Mutations in an antibody Fv directed at a Pseudoalteromonas phosphate ABC transporter substrate-binding protein

Target sequence: MKNFTKAIFLFSFIIPTSFAQENIWVITQKLSSEIKLSKQEVRQIYLGININLTDTITSSATTLSSSHQIRSIFNAQVIGLTESRLQSYWAHMRFSGRTKPPKEYPTINSLLKHLEATKGSIGYVPADTELPDNLIVIYPEN

Starting Fv, with heavy (HC) and light (LC) chains each numbered sequentially: VH: EVQLVQSGAEVKKPGESLKISCKGSGYTFTKYEIGWVRQMPGKGLEWMGIIDPSSSSTRYSPSFQGQVTISADKSISTAYLQWSSLKASDTAMYYCARDSGFGYTYDFWGQGTLVTVSS VL: DIQMTQSPSSLSASVGDRVTITCRASQSVIILLNWYQQKPGKAPKLLIYAADFLQSGVPSRFSGSGSGTDFTLTISSLQPEDFATYYCQQGLELPLTFGQGTKVEVK

Co-folded model of the target and the binder:
């Protein structure tokens, strides 16, 4: 007899709701002067209001793809809007002809590569991320 | 037609419990969040909190955290605002409102529920 | 928290007047600013969202403008049904906050 009954035990782990907050760093290339941004300045940049980082360098926001877990955390904790609310915001901004959403990157590595190559570009990563030597944390301010 | 219909006026004594309701119709209830707003007599509007009926996820104003409970029963398209022990200072008009999802925007409002708490 | 300050707290006007109400946010809310009208004994009604977008069914005499921290609601020619209290509300971050209201009264 060759019929083994395969009992697949699906363990449903009830994962308790975590209240631990993952820290997010906002990062950019090193420039000639120290740069720190307030939460309000980061929010402005990510909602389409660029700021001058130096006399000659203007901010340009980058983000992770819409499915990335870290993007959801960043949006909720720093921007203050969920993904669906941000999509509605950018649909309105596009309709009114104002500004374009931040450029998307599928992975943290691809985002880091862009930040290394492009002065004034701004991105975000988890606070435990190992950074290339030429990238600095500009938010949180401390 | 989108409508939010609230339960009727309440007259209560301090220390009593209360649960008021807000029933949504004319739209898919679980696609929109519901907010609660207090207006004390002769005063302005105060945001109390918001619920996503699809997940029951709730956020409270710090002023109301621990003072009220916001909940929903999506099977009957109804949101609730609840006190375990009313105070005289809870005397107010209470509105529910539907959040359109554009930023935070209340596009449709219930008619209000007057709660009077007196000895 | 983002604090919203309206000016004036009240005004008296006649039918046909141009009415202007201002709202200032303590921090930039970009364009995420809403205006509501409330008549005595009634629920608030959305007039304007996204600073300058007219809600469906609202008369074109209502308009909004502004971005960042400074916003304006304008009624181009006041009608008898426009005597009410008007509230601005920032829709960017929780907790949501309203201005203290501006009462528009008959002169």
């Amino acid at each position: 007899m060759k019929n083994f009954t395969k009992a697949i035990f699906l363990f449903s782990f009830i994962i308790p709701t975590s209240f631990a907050q993952e820290n997010i760093w906002v990062i950019t290339q090193k420039l000639s002067s120290e740069i720190k941004l307030s939460k309000q300045e980061v929010r402005q940049i990510y909602l389409g209001i660029n700021i001058n980082l130096t006399d000659t360098i203007t901010s340009s926001a980058t983000t992770l793809s819409s499915s990335h877990q870290i993007r959801s955390i960043f949006n909720a904790q720093v921007i203050g809007l969920t993904e669906s609310r941000l999509q509605s915001y950018w649909a309105h901004m596009r309709f009114s002809g104002r500004t374009k959403p931040p450029k998307e990157y599928p992975t943290i590595n691809s985002l880091l590569k862009h930040l290394e190559a492009t002065k004034g570009s701004i991105g975000y990563v988890p606070a435990d991320t190992e950074l290339p030597d030429n990238l600095i944390v500009i938010y949180p301010e401390n | 037609e989108v409508q939010l219909v609230q339960s009727g006026a309440e007259v209560k004594k301090p220390g009593e419990s209360l649960k008021i309701s807000c029933k949504g119709s004319g739209y898919t209830f679980t696609k929109y969040e519901i907010g609660w707003v207090r207006q004390m007599p002769g005063k302005g509007l105060e945001w109390m909190g918001i619920i996503d009926p699809s997940s029951s996820s709730t956020r409270y104003s710090p002023s109301f955290q621990g003072q009220v409970t916001i909940s929903a029963d999506k099977s009957i398209s109804t949101a609730y605002l609840q006190w375990s022990s009313l105070k005289a200072s809870d005397t107010a008009m209470y509105y529910c409102a539907r959040d359109s999802g554009f930023g935070y925007t209340y596009d449709f409002w219930g008619q209000g529920t007057l709660v009077t708490v007196s000895s | 928290d983002i604090q919203m300050t309206q000016s004036p707290s009240s005004l008296s006007a006649s039918v046909g007047d141009r009415v202007t109400i201002t709202c200032r946010a303590s921090q930039s809310v970009i364009i995420l600013l809403n205006w509501y009208q409330q008549k005595p004994g009634k629920a608030p009604k959305l007039l304007i969202y996204a600073a300058d977008f007219l809600q469906s069914g609202v008369p074109s005499r209502f308009s909004g403008s502004g971005s960042g921290t400074d916003f304006t609601l304008t009624i181009s020619s006041l009608q008898p049904e426009d005597f009410a209290t008007y509230y601005c509300q920032q829709g960017l971050e929780l907790p949501l906050t309203f201005g203290q209201g501006t009462k528009v009264e008959v002169k």

All structures are computer models, and the effects on binding are predicted from their interfaces rather than measured.

Trial 1 combines HC Asp99→Glu, LC Asp52→Asn and LC Leu92→Val. The variant's affinity is estimated to be lower than that of the starting design, which remains the current lead. Originally, HC Asp99 and LC Asp52 form salt bridges with target Arg85 and Arg98, respectively, and LC Leu92 rests against target Arg43. The mutations lengthen one acid, neutralize the other and shorten the hydrophobic side chain. Any could weaken the fit, but the variant cannot be placed reliably enough to tell.

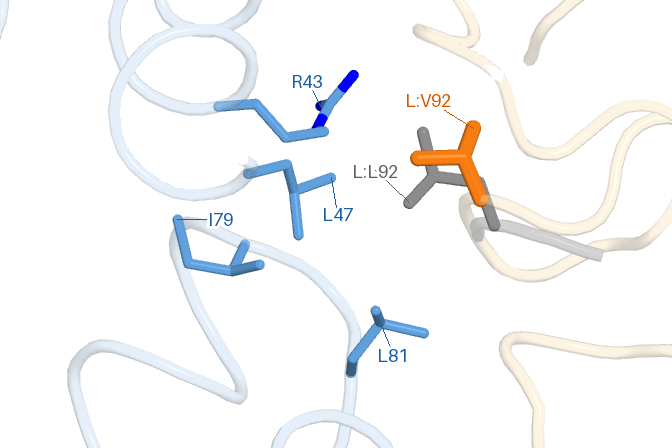
LC Leu92→Val near target Arg43, Leu47 and Leu81, with the old side chain gray, the new one orange and the target's residues blue. Throughout, dashed lines are the polar contacts of just the one model drawn; the discussion ignores those that don't recur across predictions.

Trial 2 introduces HC Glu33→Asp, HC Ser54→Glu and HC Gly103→Phe, and the computed verdict is reduced binding. In the current lead, HC Glu33 makes a second salt bridge to target Arg85, which also hydrogen-bonds to the backbone of HC Gly103. HC Ser54 has no steady contact. The new binding mode is uncertain, but a shorter acid might not reach the arginine, and a phenyl ring might crowd it.

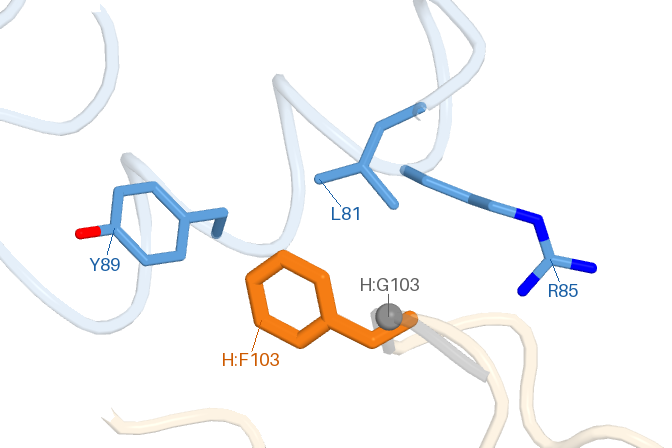
HC Gly103→Phe, laid onto the earlier design's pose, with target Leu81, Arg85 and Tyr89.

Trial 3 makes HC Glu33→Gln, HC Phe102→Tyr and HC Gly103→Tyr. In the model, the set is a loss for binding, with no dependable pose. Glutamine cannot supply the charge that pairs with target Arg85, and the glycine again gives way to a ring. HC Phe102 lies against target Ser88, Tyr89 and His92, where an added hydroxyl may lack room.

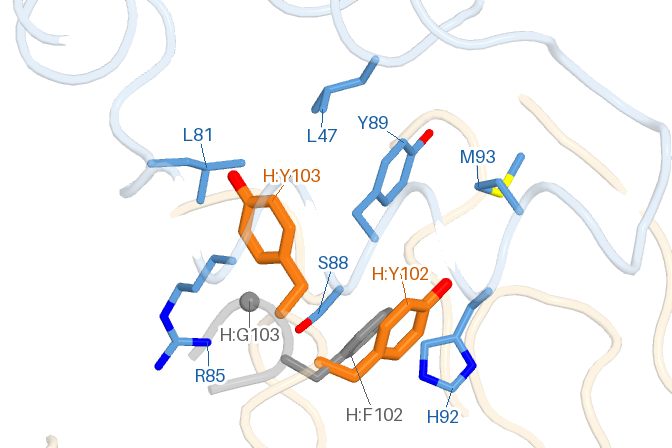
HC Phe102→Tyr and HC Gly103→Tyr with target Arg85, Ser88, Tyr89 and His92.

Trial 4 applies HC Gly101→Thr, HC Tyr104→Lys and LC Leu32→Tyr, which are predicted to make the Fv a poorer binder than the current lead. Beforehand, HC Gly101 grazes target Arg85 and Ser88, HC Tyr104 covers target Leu81 and Arg85, and LC Leu32 meets target Tyr89. The new contacts are unresolved. Lysine plausibly brings repulsion near the arginine, while the other two mutations add bulk at the interface.

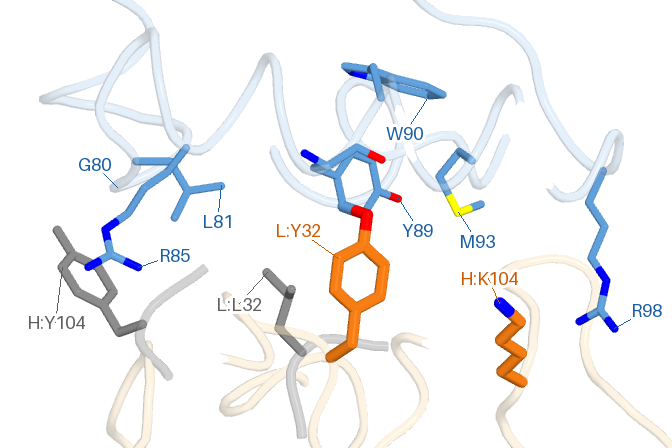
LC Leu32→Tyr and HC Tyr104→Lys with target Leu81, Arg85 and Tyr89.

Trial 5 combines HC Asp99→Tyr, HC Gly103→Pro and HC Tyr104→Trp. Estimated affinity falls below that of the current lead. All three original residues touch target Arg85. The mutations remove an acid, constrain the hydrogen-bonding backbone and enlarge the neighboring ring, so disruption of this site is a reasonable inference, although no trustworthy pose confirms it.

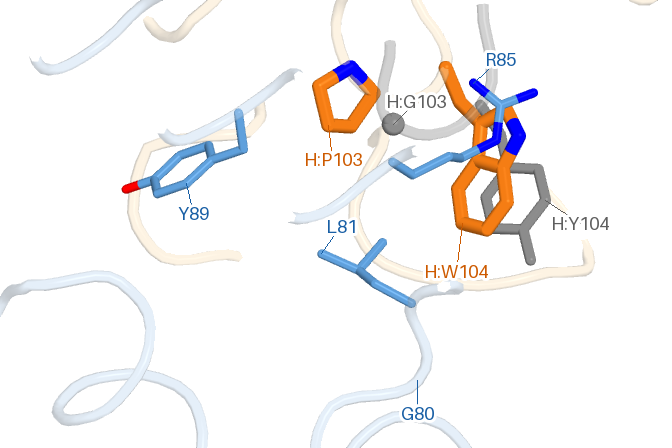
HC Tyr104→Trp and HC Gly103→Pro with target Leu81, Arg85 and Tyr89.

Trial 6 introduces HC Phe102→Val, LC Gln27→Glu and LC Phe53→Tyr. The computed verdict is improved binding, and the variant becomes the current lead, carrying all three forward. The pose shifts. HC Val102 keeps target Tyr89 and His92 but loses Ser88, and LC Glu27 gives up the glutamine's contact with target Gln40. The ring at LC 53 moves from target His92 and Phe95 to Met93, Ser96 and Arg98.

Elsewhere, HC Gly101 gains a backbone-to-backbone hydrogen bond with target Tyr89, LC Ile31 leaves that tyrosine and now packs against target Ile49, and HC Tyr104 loses target Leu81. The compact valine may let the HC loop settle closer, though no single mutation can be credited.

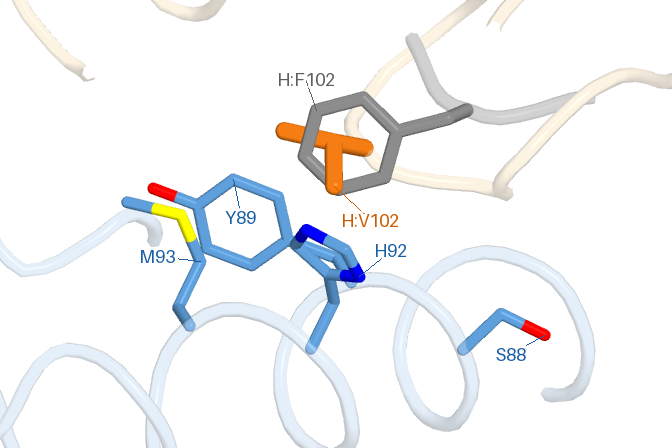
HC Phe102→Val with target Ser88, Tyr89, His92 and Met93.

Trial 7 makes HC Glu33→Trp, HC Gly103→Phe and LC Tyr53→Phe. By prediction, this is a large loss for binding relative to the current lead, and the pose is indeterminate. The LC mutation removes only a hydroxyl beside target Met93, Ser96 and Arg98. The HC mutations seem likelier causes, since they put bulky rings where an acid and a glycine hold target Arg85.

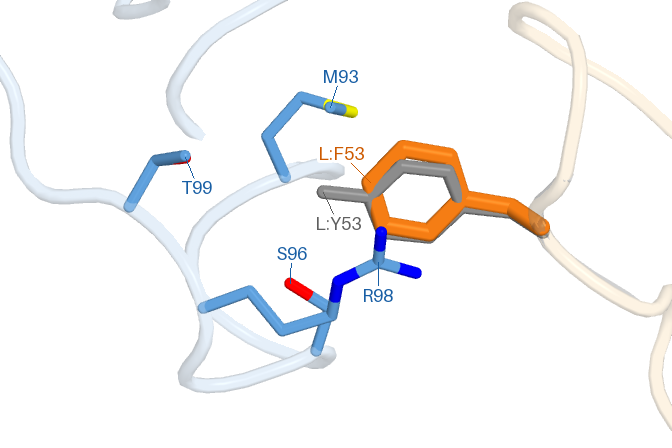
LC Tyr53→Phe, laid onto the earlier design's pose, with target Met93, Ser96 and Arg98.

Trial 8 applies HC Arg59→Leu, LC Ile31→Gln and LC Leu92→Glu, which are expected to leave the Fv a much poorer binder. In the current lead, HC Arg59 has no persistent contact, while LC Ile31 and LC Leu92 lie against target Ile49 and Arg43. Glutamate might seem a natural partner for that arginine, but LC Glu93 already pairs with it in the starting design, and leucine's nonpolar contact may matter more. No reliable pose is available to test this.

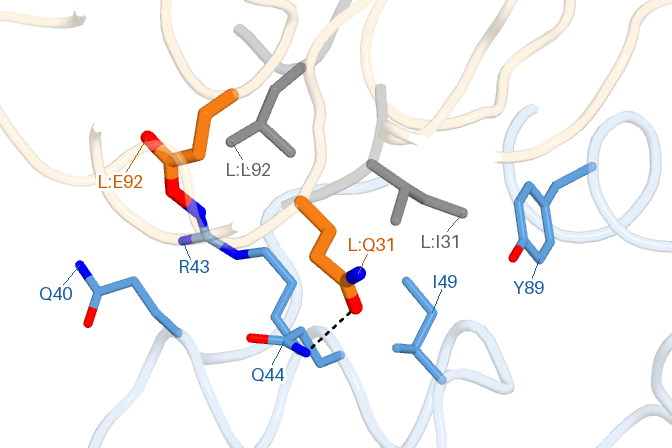
LC Leu92→Glu and LC Ile31→Gln with target Arg43, Gln44 and Ile49.

Trial 9 combines LC Ile30→Tyr, LC Tyr49→Phe and LC Asp52→Gly. Affinity is estimated to be far lower than that of the current lead. There, LC Ile30 sits against target Arg43 and Gln44, and the framework residue LC Tyr49 both touches and hydrogen-bonds to target His92. The variant's placement is uncertain, but it enlarges the first side chain, deletes the second's hydroxyl and removes the acid facing target Arg98, any of which could be costly.

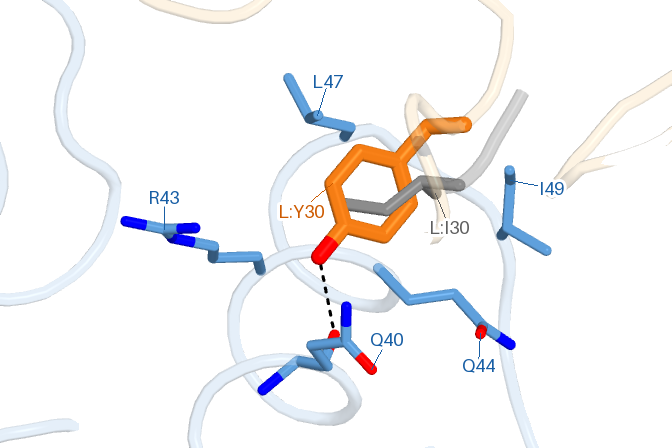
LC Ile30→Tyr with target Arg43, Gln44, Leu47 and Ile49.

Trial 10 introduces HC Gly101→Asp, HC Gly103→Thr and LC Asp52→Asn. The computed verdict is sharply reduced binding, without a well-defined pose. In the current lead, HC Gly101 and HC Gly103 bond through their backbones to target Tyr89 and Arg85, respectively. Side chains could obstruct that approach or alter the loop's shape, and asparagine again removes the charge opposite target Arg98.

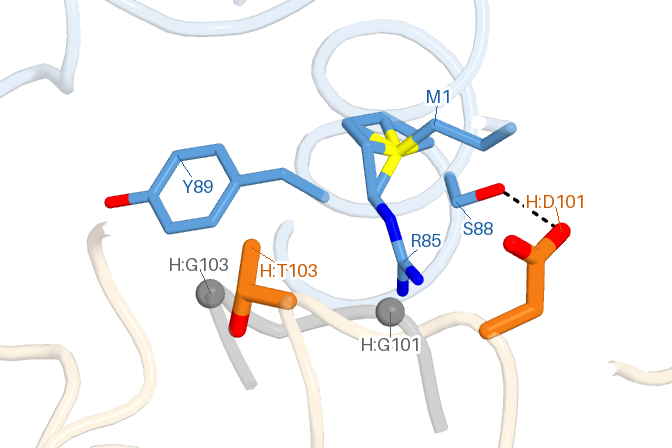
HC Gly101→Asp and HC Gly103→Thr with target Arg85, Ser88 and Tyr89.

Trial 11 makes HC Tyr104→Phe, LC Ile31→Arg and LC Tyr53→Phe. In the model, the set is a large gain for binding, and all three pass into the current lead. HC Phe104 retains target Arg85 and recovers Leu81. LC Arg31 trades target Ile49 for Tyr89 and Met93, and LC Phe53 adds target His92 to Met93, Ser96 and Arg98. Broader packing may outweigh two apparent costs: the new arginine lies near the like-charged target Arg98, and HC Gly101 loses its backbone hydrogen bond. LC Tyr53→Phe also appears in trial 7, which supports attributing that loss to the HC mutations.

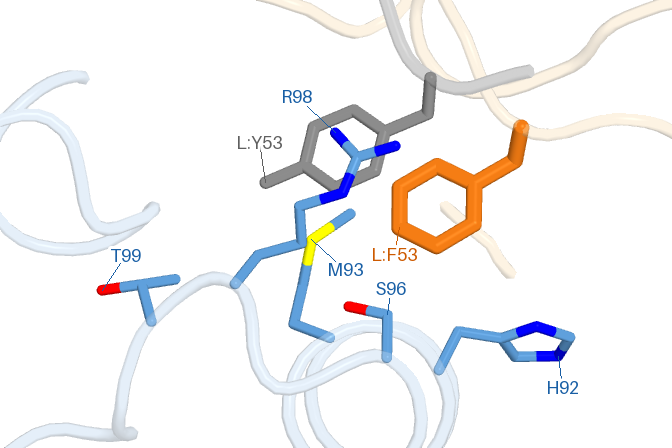
LC Tyr53→Phe with target His92, Met93, Ser96 and Arg98.

Trial 12 applies HC Gly101→Ala, LC Leu32→Asn and LC Asp52→Glu, which are predicted to make the Fv a far poorer binder than the current lead. HC Gly101 only brushes target Arg85 and Ser88, yet may need to stay small. Asparagine replaces a hydrophobic partner of target Tyr89, and glutamate preserves the charge facing target Arg98 but changes its reach. With the new contacts unresolved, these explanations remain tentative.

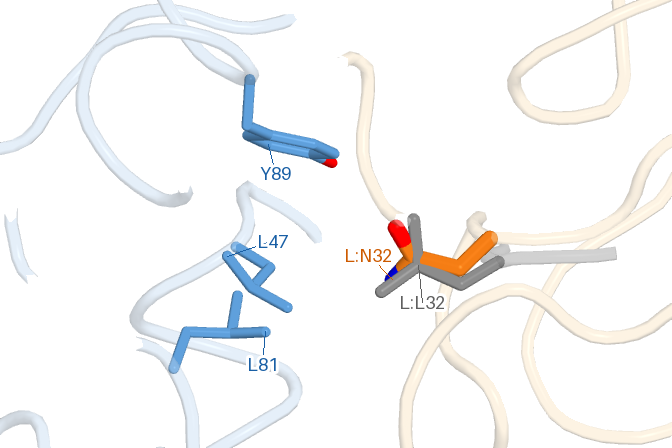
LC Leu32→Asn with target Leu47, Leu81 and Tyr89.

Trial 13 combines HC Ser100→Thr, HC Phe104→Tyr and LC Phe53→Leu. Estimated affinity is close to that of the current lead, which is retained. HC Thr100, like the serine, only skims target Ser88. HC Tyr104 keeps target Arg85 but loses Leu81, while LC Leu53 keeps target Met93 and Arg98 but loses His92 and Ser96. LC Arg31 gains contact with target Ile49, perhaps compensating. Neither phenylalanine appears essential, which suggests that LC Arg31 contributes to the gain in trial 11, although no variant isolates it.

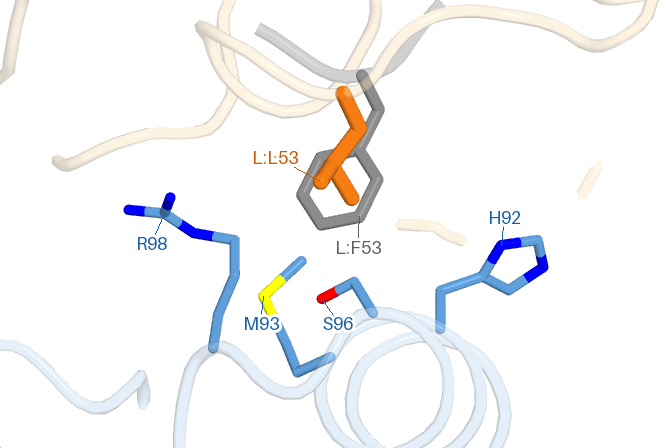
LC Phe53→Leu with target His92, Met93, Ser96 and Arg98.

Trial 14 introduces HC Val102→Trp, LC Phe53→Leu and LC Leu92→Glu. The computed verdict is greatly reduced binding, and no credible pose emerges. Since LC Leu53 is tolerated in trial 13, suspicion falls on the other two. Tryptophan may be too large where valine now meets target Ser88, Tyr89 and His92, and glutamate again replaces the leucine against target Arg43.

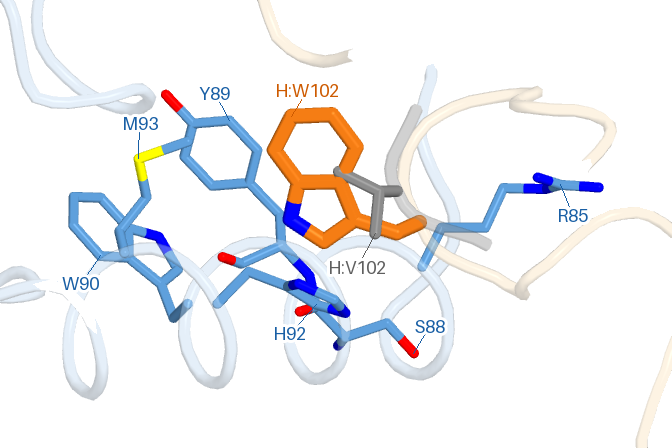
HC Val102→Trp, laid onto the earlier design's pose, with target Ser88, Tyr89 and His92.

The best design overall is the trial 11 variant, predicted to bind far better than the start, with a moderately confident interface. It carries HC Phe102→Val, HC Tyr104→Phe, LC Gln27→Glu and LC Ile31→Arg, with LC 53 back to phenylalanine.

Final Fv: VH: EVQLVQSGAEVKKPGESLKISCKGSGYTFTKYEIGWVRQMPGKGLEWMGIIDPSSSSTRYSPSFQGQVTISADKSISTAYLQWSSLKASDTAMYYCARDSGVGFTYDFWGQGTLVTVSS VL: DIQMTQSPSSLSASVGDRVTITCRASESVIRLLNWYQQKPGKAPKLLIYAADFLQSGVPSRFSGSGSGTDFTLTISSLQPEDFATYYCQQGLELPLTFGQGTKVEVK

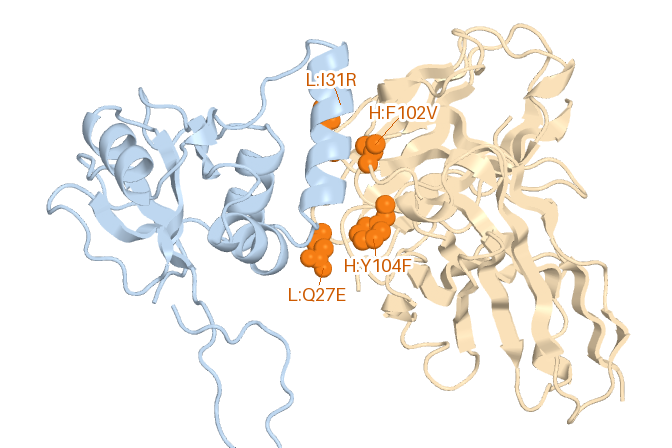
The whole final complex, with the target pale blue, the binder pale orange and side chains that differ from the start as orange spheres.

The predictions favor a binder that meets three target arginines with acids: HC Glu33 and HC Asp99 at Arg85, LC Asp52 at Arg98, and LC Glu93 at Arg43. They also favor glycines at HC 101 and HC 103, the latter bonding to target Arg85 through its backbone. Around the target's helical Tyr89, His92 and Met93, the preferred partners are a compact HC Val102, a hydrophobic LC Leu32, a long LC Arg31 and the hydrogen-bonding LC Tyr49. LC Ile30 and LC Leu92 provide aliphatic packing at target Arg43. There is more latitude at HC 104, which accepts phenylalanine or tyrosine, and at LC 53, which accepts either ring or leucine.

The models disfavor neutralizing or resizing the acids facing target Arg85 and Arg98, replacing either glycine, putting tyrosine or tryptophan at HC 102, or putting an acid at LC 92. Because every trial changes several residues together, these preferences are inferences rather than isolated effects.